Student: The target is a DUF951 domain-containing protein from Mollicutes: MHTELQIGDLVVFKKSHPSGTVKWELIRIGALYKFKSTDKFDLFIELRRSVLDKQIKQIIKKEGE

The starting binder is a nanobody: EVQLVESGGGVVQPGGSLRLSCAASGFTISNATLYWYRQAAGIERELIASITISGDTNYVKSVKGRFTISRDNSENTMYLQMNSLRAEDTGLYYCATLYYSESSEEMEHHWGQGTLVTVSS

The two are predicted to dock like this:
């Protein structure tokens, strides 16, 4: 299990998104974790927590945490 | 085998409407984030609309208010309703998906072959 994620953290996934987005901002936690692209206007993905444990390459904590 | 097949493209007058379909097989669309892209001649493919697993929809500014993305999980099909069409909407329209495959244990993404929309007077 990865280190706990907080809203505002940036995530890099192991596999590239077709949009070319590298960093994803976590904006909602729940049954699905919702991420917003930092590179593309209003592009979102949702993933289950079990998927995150397998697919996260890097977590970049927000400043001040 | 995962396949996405677009249909519904054609020639239409400015101000007209078209409805595109994206029929999916080999996966269940309710487990995936789904996208519509378009590509005009001489430019890169651009994202225009998306619908997430939870049903959240998002649109680029140029189509917001004119295009509506939707899905019918019972038919395993996504749609793009295009109203008030303009000449600049001319292009090849692709559906795409991103989902997690339990069998491969990887995020997978797939594209359709595209359907052509021509808006001309």
């Amino acid at each position: 299990m990865h280190t706990e994620l907080q809203i505002g953290d940036l995530v890099v996934f192991k596999k590239s998104h077709p949009s070319g987005t590298v960093k994803w901002e976590l904006i909602r936690i729940g049954a699905l974790y919702k991420f917003k692209s930092t590179d593309k206007f209003d592009l979102f993905i949702e993933l289950r927590r079990s998927v995150l444990d397998k697919q996260i390459k890097q977590i970049i904590k927000k400043e001040g945490e | 085998e995962v396949q996405l097949v677009e249909s519904g493209g054609g020639v239409v007058q400015p101000g007209g409407s078209l409805r595109l379909s994206c029929a999916a097989s080999g996966f269940t669309i309710s487990n995936a984030t789904l996208y519509w892209y378009r590509q005009a001649a001489g430019i890169e493919r651009e994202l225009i609309a998306s619908i997430t697993i939870s049903g959240d929809t998002n649109y680029v500014k140029s189509v917001k208010g004119r295009f509506t993305i939707s899905r019918d999980n019972s038919e395993n099909t996504m749609y793009l309703q295009m109203n008030s069409l303009r000449a600049e909407d001319t292009g090849l329209y692709y559906c795409a998906t991103l989902y997690y495959s339990e069998s491969s244990e990887e995020m997978e993404h797939h594209w359709g072959q595209g359907t052509l929309v021509t808006v001309s007077s």

How does it sit on the target?

Tutor: All the structures and outcomes here are computed from predicted interfaces, not measured. Numbering is sequential along each chain and follows no antibody scheme.

The binder's CDR2 lies against the target's strands. T52, I53 and S54 hydrogen-bond to target E46, D56 forms salt bridges with target R28 and K34, and N58 rests on target F44. In CDR1, N31 and Y35 hydrogen-bond to target R48 and H17, respectively. CDR3 spans the target's loop at K15, H17 and P18, its strand at I45 and L47, and its helix at V51 and Q55.

Student: Is the binder mutation T52→L harmful or helpful?

Tutor: Helpful, according to the prediction. Leucine gives up threonine's hydrogen bond to target E46 but still lies against that residue, and it also reaches target K34 and F44. Elsewhere, binder Y35 loses its hydrogen bond to target H17, and binder W111 leaves target P18. The broader nonpolar contact probably outweighs these losses. This mutant becomes the parent, the design that further mutations build on.

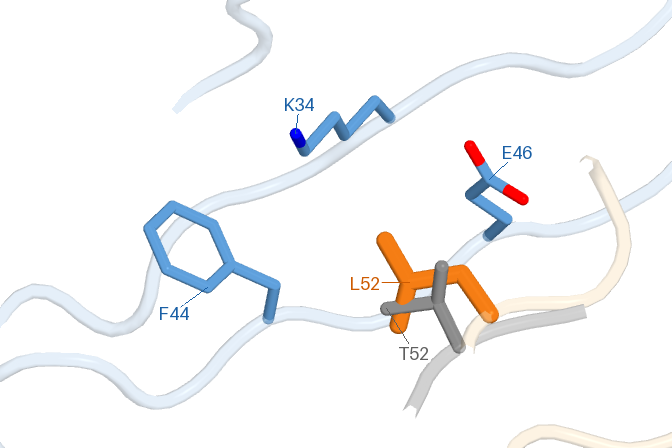
T52→L is shown with the old side chain in gray, the new one in orange, and target K34, F44 and E46 in blue. Here and below, any dashes link polar atoms that lie close in one sampled model; the text counts only contacts that most of the models share.

Student: How does S54→D compare with the parent in affinity?

Tutor: It is predicted to fall short. Aspartate at this CDR2 position keeps the backbone hydrogen bond to target E46 and gains a salt bridge with target R28. However, it replaces serine's side-chain hydrogen bond to E46 with a nearby like charge, which likely costs more than the bridge returns. S54 stays.

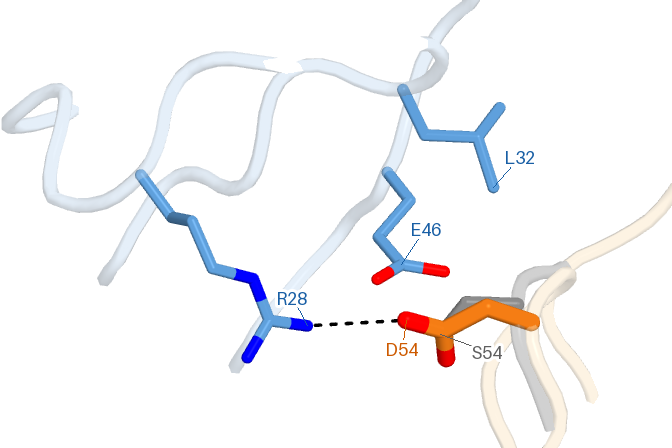
S54→D is shown with target R28, L32 and E46.

Student: Does E106→G raise, lower or preserve binding?

Tutor: It preserves predicted binding. The CDR3 glutamate forms a salt bridge with target K15, whereas glycine only grazes target K15 and Q55. The bridge seems to add little, perhaps because water competes well for both charges. The parent keeps E106.

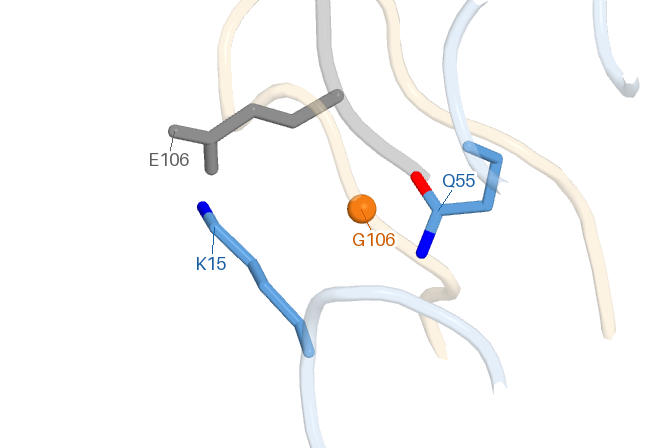
E106→G is shown with target K15 and Q55.

Student: Is the nanobody a worse binder after Y100→K?

Tutor: Yes, it is predicted to bind far worse. This CDR3 tyrosine lies against V51 and Q55 on the target's helix. With lysine, the binding arrangement is too uncertain to describe new contacts. A positive charge may be unwelcome near target K54, but that is conjecture. Y100 stays.

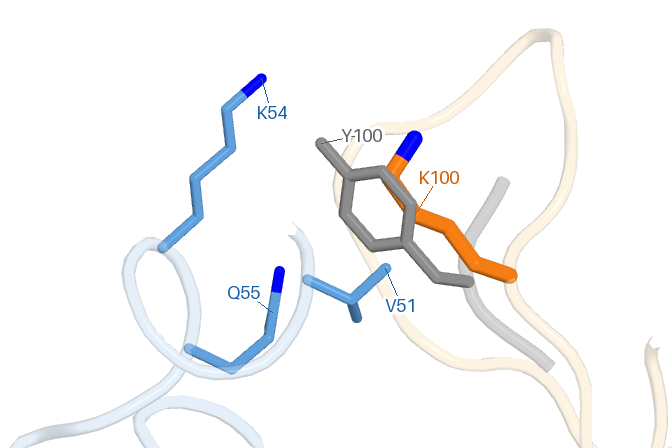
Y100→K is shown with target V51, K54 and Q55.

Student: Is the E102→D mutant worse at binding than the parent?

Tutor: No, it is computed to be about equivalent. Glutamate only brushes target K54, and the shorter aspartate only brushes target R48. This CDR3 position appears peripheral with either acid, and the parent is unchanged.

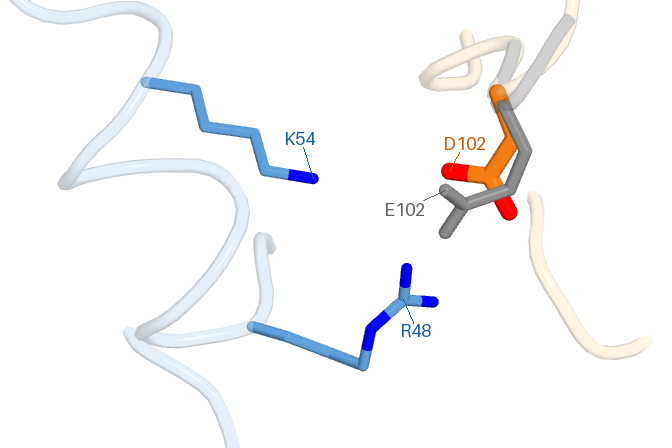
E102→D is shown with target R48 and K54.

Student: Does L52→N help or harm?

Tutor: It harms predicted binding. Asparagine still meets target E46 but loses leucine's contact with target K34 and F44. The side chains are similar in size, so the polar amide is probably a poorer match for an aromatic ring and the hydrocarbon stem of a lysine. L52 stays.

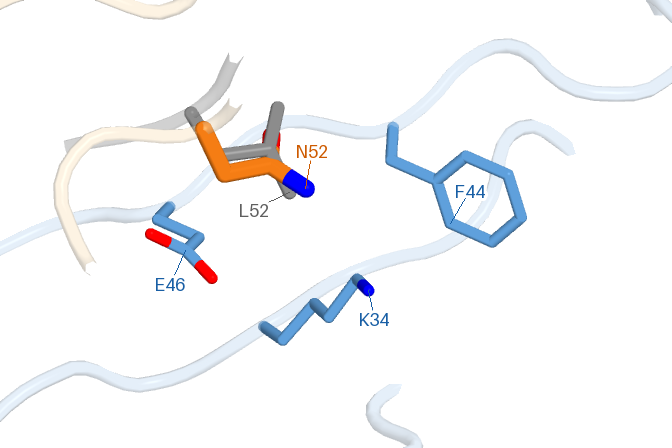
L52→N is shown with target K34, F44 and E46.

Student: How does the affinity of L52→G compare with the parent's?

Tutor: Its modelled affinity is lower. With no side chain, the position loses target K34 and F44 and hardly reaches E46. Binder T33 gains a hydrogen bond to the backbone of target E46, but that apparently cannot replace the surface leucine covers. The parent keeps leucine.

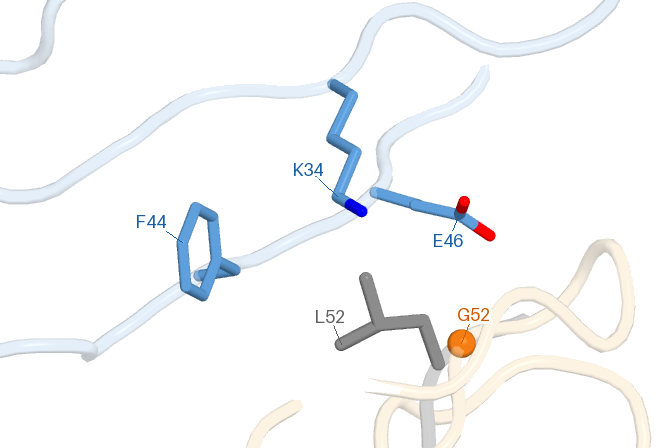
L52→G is shown with target K34, F44 and E46.

Student: Does L98→Y/H109→F raise, lower or preserve binding?

Tutor: It raises predicted binding. Both positions are in CDR3. Tyrosine at 98 contacts target H17 and I45, as leucine does. Phenylalanine at 109 keeps histidine's contact with target P18 and adds H17. The new rings may cover this target loop more fully, though this mutant alone cannot say which matters. Both mutations enter the parent.

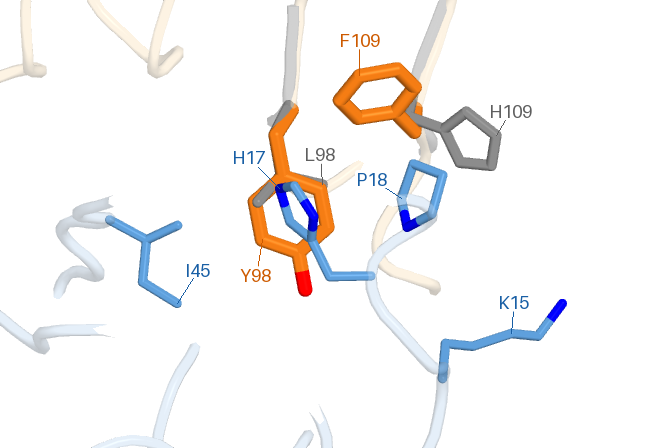
L98→Y/H109→F is shown with target K15, H17, P18 and I45.

Student: Does T33→I leave a worse binder than that parent?

Tutor: No, it is expected to bind better. Threonine in CDR1 only skims target F44, I45 and E46, while isoleucine settles against I45 and E46. Binder M107 also regains a backbone hydrogen bond to target K15. A larger, nonpolar side chain plausibly fills space over the strand, and I33 is carried forward.

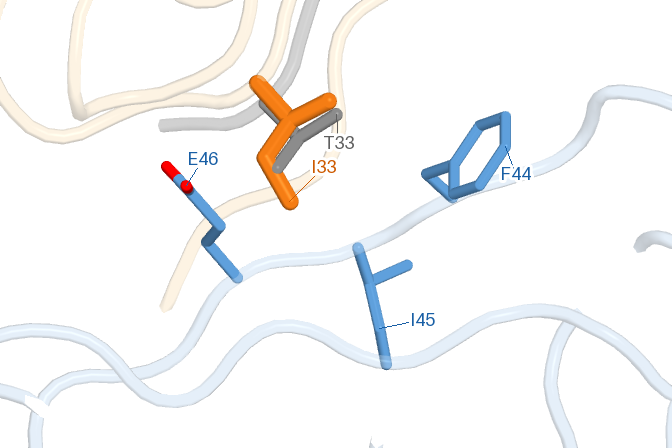
T33→I is shown with target F44, I45 and E46.

Student: Is the M107→D mutant worse at binding the target?

Tutor: Yes, it is worse in the prediction. This CDR3 methionine nestles against target L47 and Q55 while its backbone hydrogen-bonds to target K15. Aspartate loses all of that apart from a faint touch on K15. A short, charged group seems ill suited to reaching this partly nonpolar patch, so M107 stays.

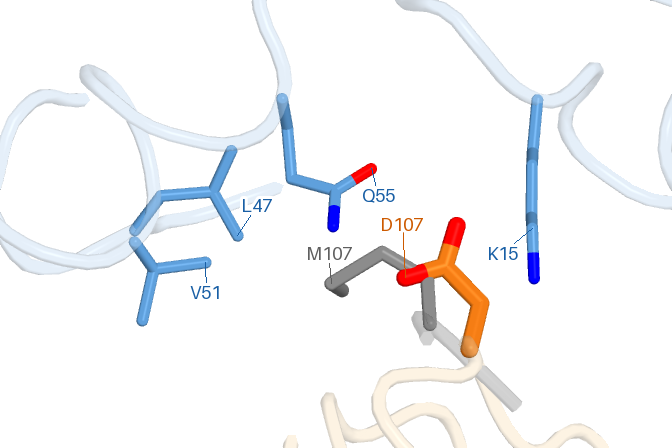
M107→D is shown with target K15, L47, V51 and Q55.

Student: Is N31→D harmful or helpful?

Tutor: Neither, by the prediction. Although N31 hydrogen-bonds to target R48 in the starting design, it makes only glancing contact in the current parent. Aspartate does the same, so having an opposite charge nearby does not guarantee a salt bridge. N31 stays.

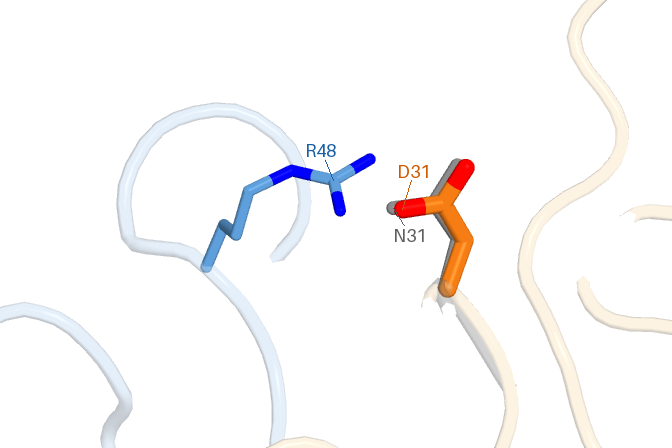
N31→D is shown with target R48.

Student: How does the reversion L52→T compare with the current parent in affinity?

Tutor: It is predicted to fall far short. Threonine recovers its hydrogen bond to target E46 but surrenders target K34 and F44. As with asparagine and glycine, the likely cost is lost nonpolar contact, which the hydrogen bond does not repay. L52 stays.

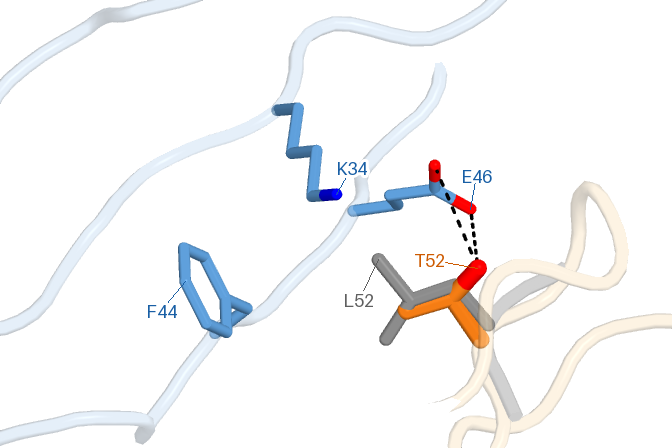
L52→T is shown with target K34, F44 and E46.

Student: Does N58→K raise, lower or preserve binding?

Tutor: It lowers computed binding. Either side chain at this CDR2 position rests on target F44, but lysine also brings a positive charge close to target K34. Repulsion is the likely explanation, and the parent keeps N58.

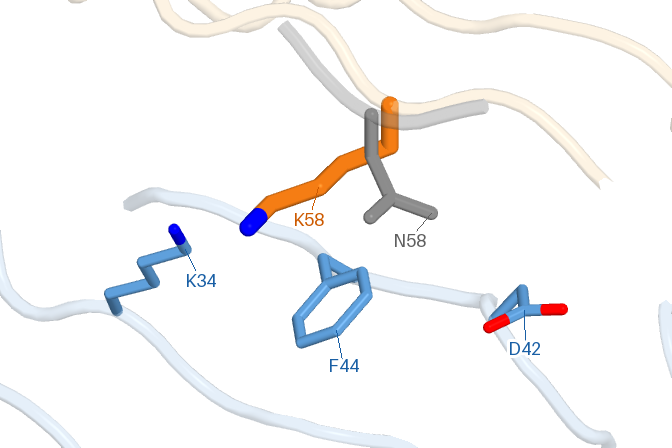
N58→K is shown with target K34, D42 and F44.

Student: Is the nanobody a worse binder after Y35→M/Y100→A?

Tutor: Yes, it is modelled as binding worse. In the parent, Y35 leans on target L43 and hydrogen-bonds to the backbone of target F44, whereas methionine finds no lasting contact. Alanine at 100 still touches target V51, and binder E105 gains contact and a salt bridge with target K54. The contacts make the loss of Y35 a plausible cause, but neither mutation is isolated. Both tyrosines stay.

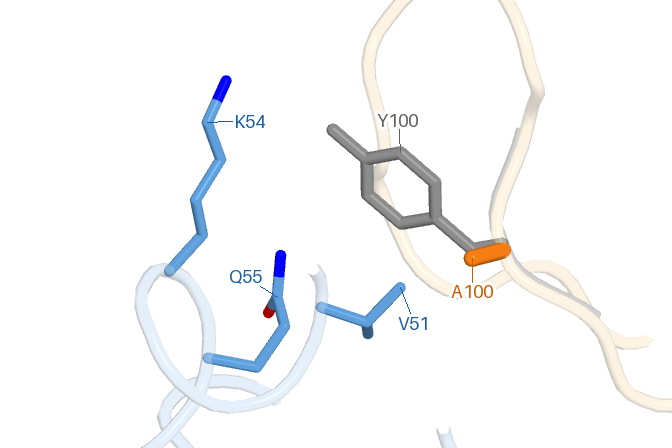
Y100→A is shown with target V51, K54 and Q55.

Student: Is the I33→V mutant worse at binding than the parent?

Tutor: No, the prediction is about the same. Valine loses contact with target E46 but holds on to I45. Since valine is close to threonine in size, nonpolar contact with target I45 may matter more here than extra length. The parent retains I33.

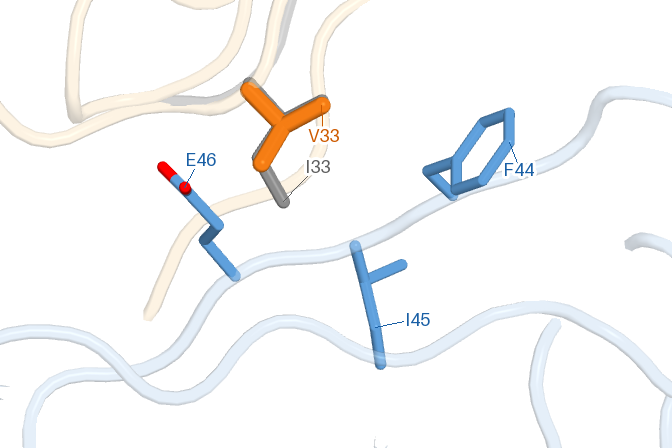
I33→V is shown with target F44, I45 and E46.

Student: Is Y98→L harmful or helpful?

Tutor: Neither, as computed. Leucine keeps target I45 and loses tyrosine's contact with target H17 at little apparent cost. This suggests that H109→F supplies most of the gain from L98→Y/H109→F, although the parent has since acquired I33. Y98 stays.

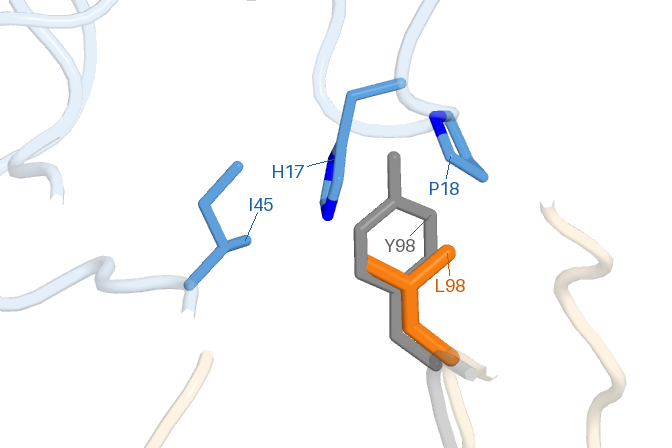
Y98→L is shown with target H17, P18 and I45.

Student: How does L52→T/F109→H compare with the parent in affinity?

Tutor: Its predicted affinity is far lower. Threonine again trades target K34 and F44 for a hydrogen bond to E46, while histidine meets target P18 as phenylalanine does. Binder I33 loses target E46, and binder M107 loses its hydrogen bond to target K15. New contacts from binder Y35 to target H17, including a hydrogen bond, and from binder Y98 to target P18 do not appear to compensate. L52→T alone already causes a large predicted drop, so the share due to F109→H is unclear. The parent is unchanged.

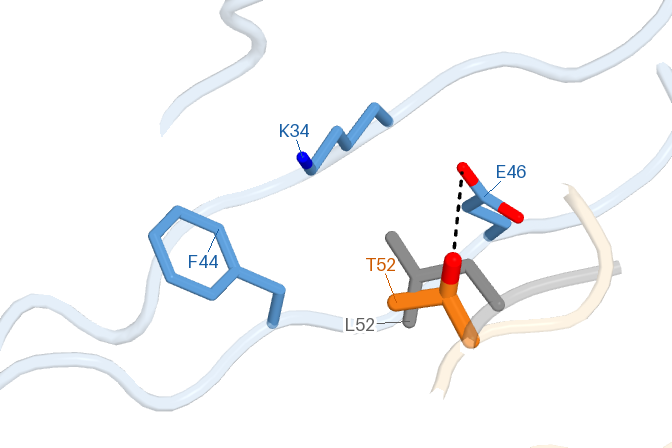
L52→T, part of L52→T/F109→H, is shown with target K34, F44 and E46.

Student: Which design comes out best overall?

Tutor: The one carrying T33→I/T52→L/L98→Y/H109→F. It is predicted to bind far better than the starting design, with moderate confidence in the modelled interface.

Its sequence is: EVQLVESGGGVVQPGGSLRLSCAASGFTISNAILYWYRQAAGIERELIASILISGDTNYVKSVKGRFTISRDNSENTMYLQMNSLRAEDTGLYYCATYYYSESSEEMEFHWGQGTLVTVSS

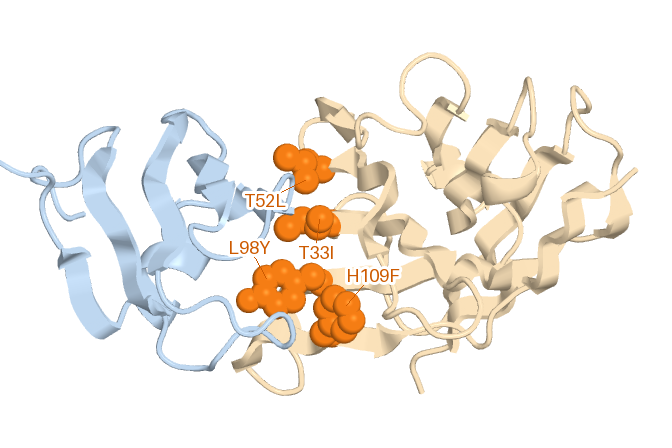
The whole final complex is shown with the target in pale blue, the binder in pale orange, and the side chains that differ from the start as orange spheres.

Student: What does this target want from a binder?

Tutor: The predictions favor nonpolar cover over the target's strand from F44 to L47. The clearest case is leucine at binder position 52, lying across target K34, F44 and E46. Target I45 is served about equally by isoleucine or valine at binder position 33, and by tyrosine or leucine at 98. Binder M107 reaches target L47 and Q55, and phenylalanine at 109 is probably preferable beside target P18. The predictions also favor keeping binder Y35 by target L43 and binder Y100 by target V51, though their separate contributions are less clear.

Around these contacts, they favor neutral polar residues at binder positions 54 and 58, namely serine and asparagine. Binder D56 bridges target R28 and K34, but no mutant tests its importance. Binder positions 31, 102 and 106 tolerate the changes tried.

They disfavor threonine, asparagine or glycine at binder position 52, lysine at 100 and aspartate at 107. They also disfavor adding a negative charge at 54 beside target E46 or a positive one at 58 beside target K34, so a new charge should be judged against all its neighbors, even when it gains a salt bridge.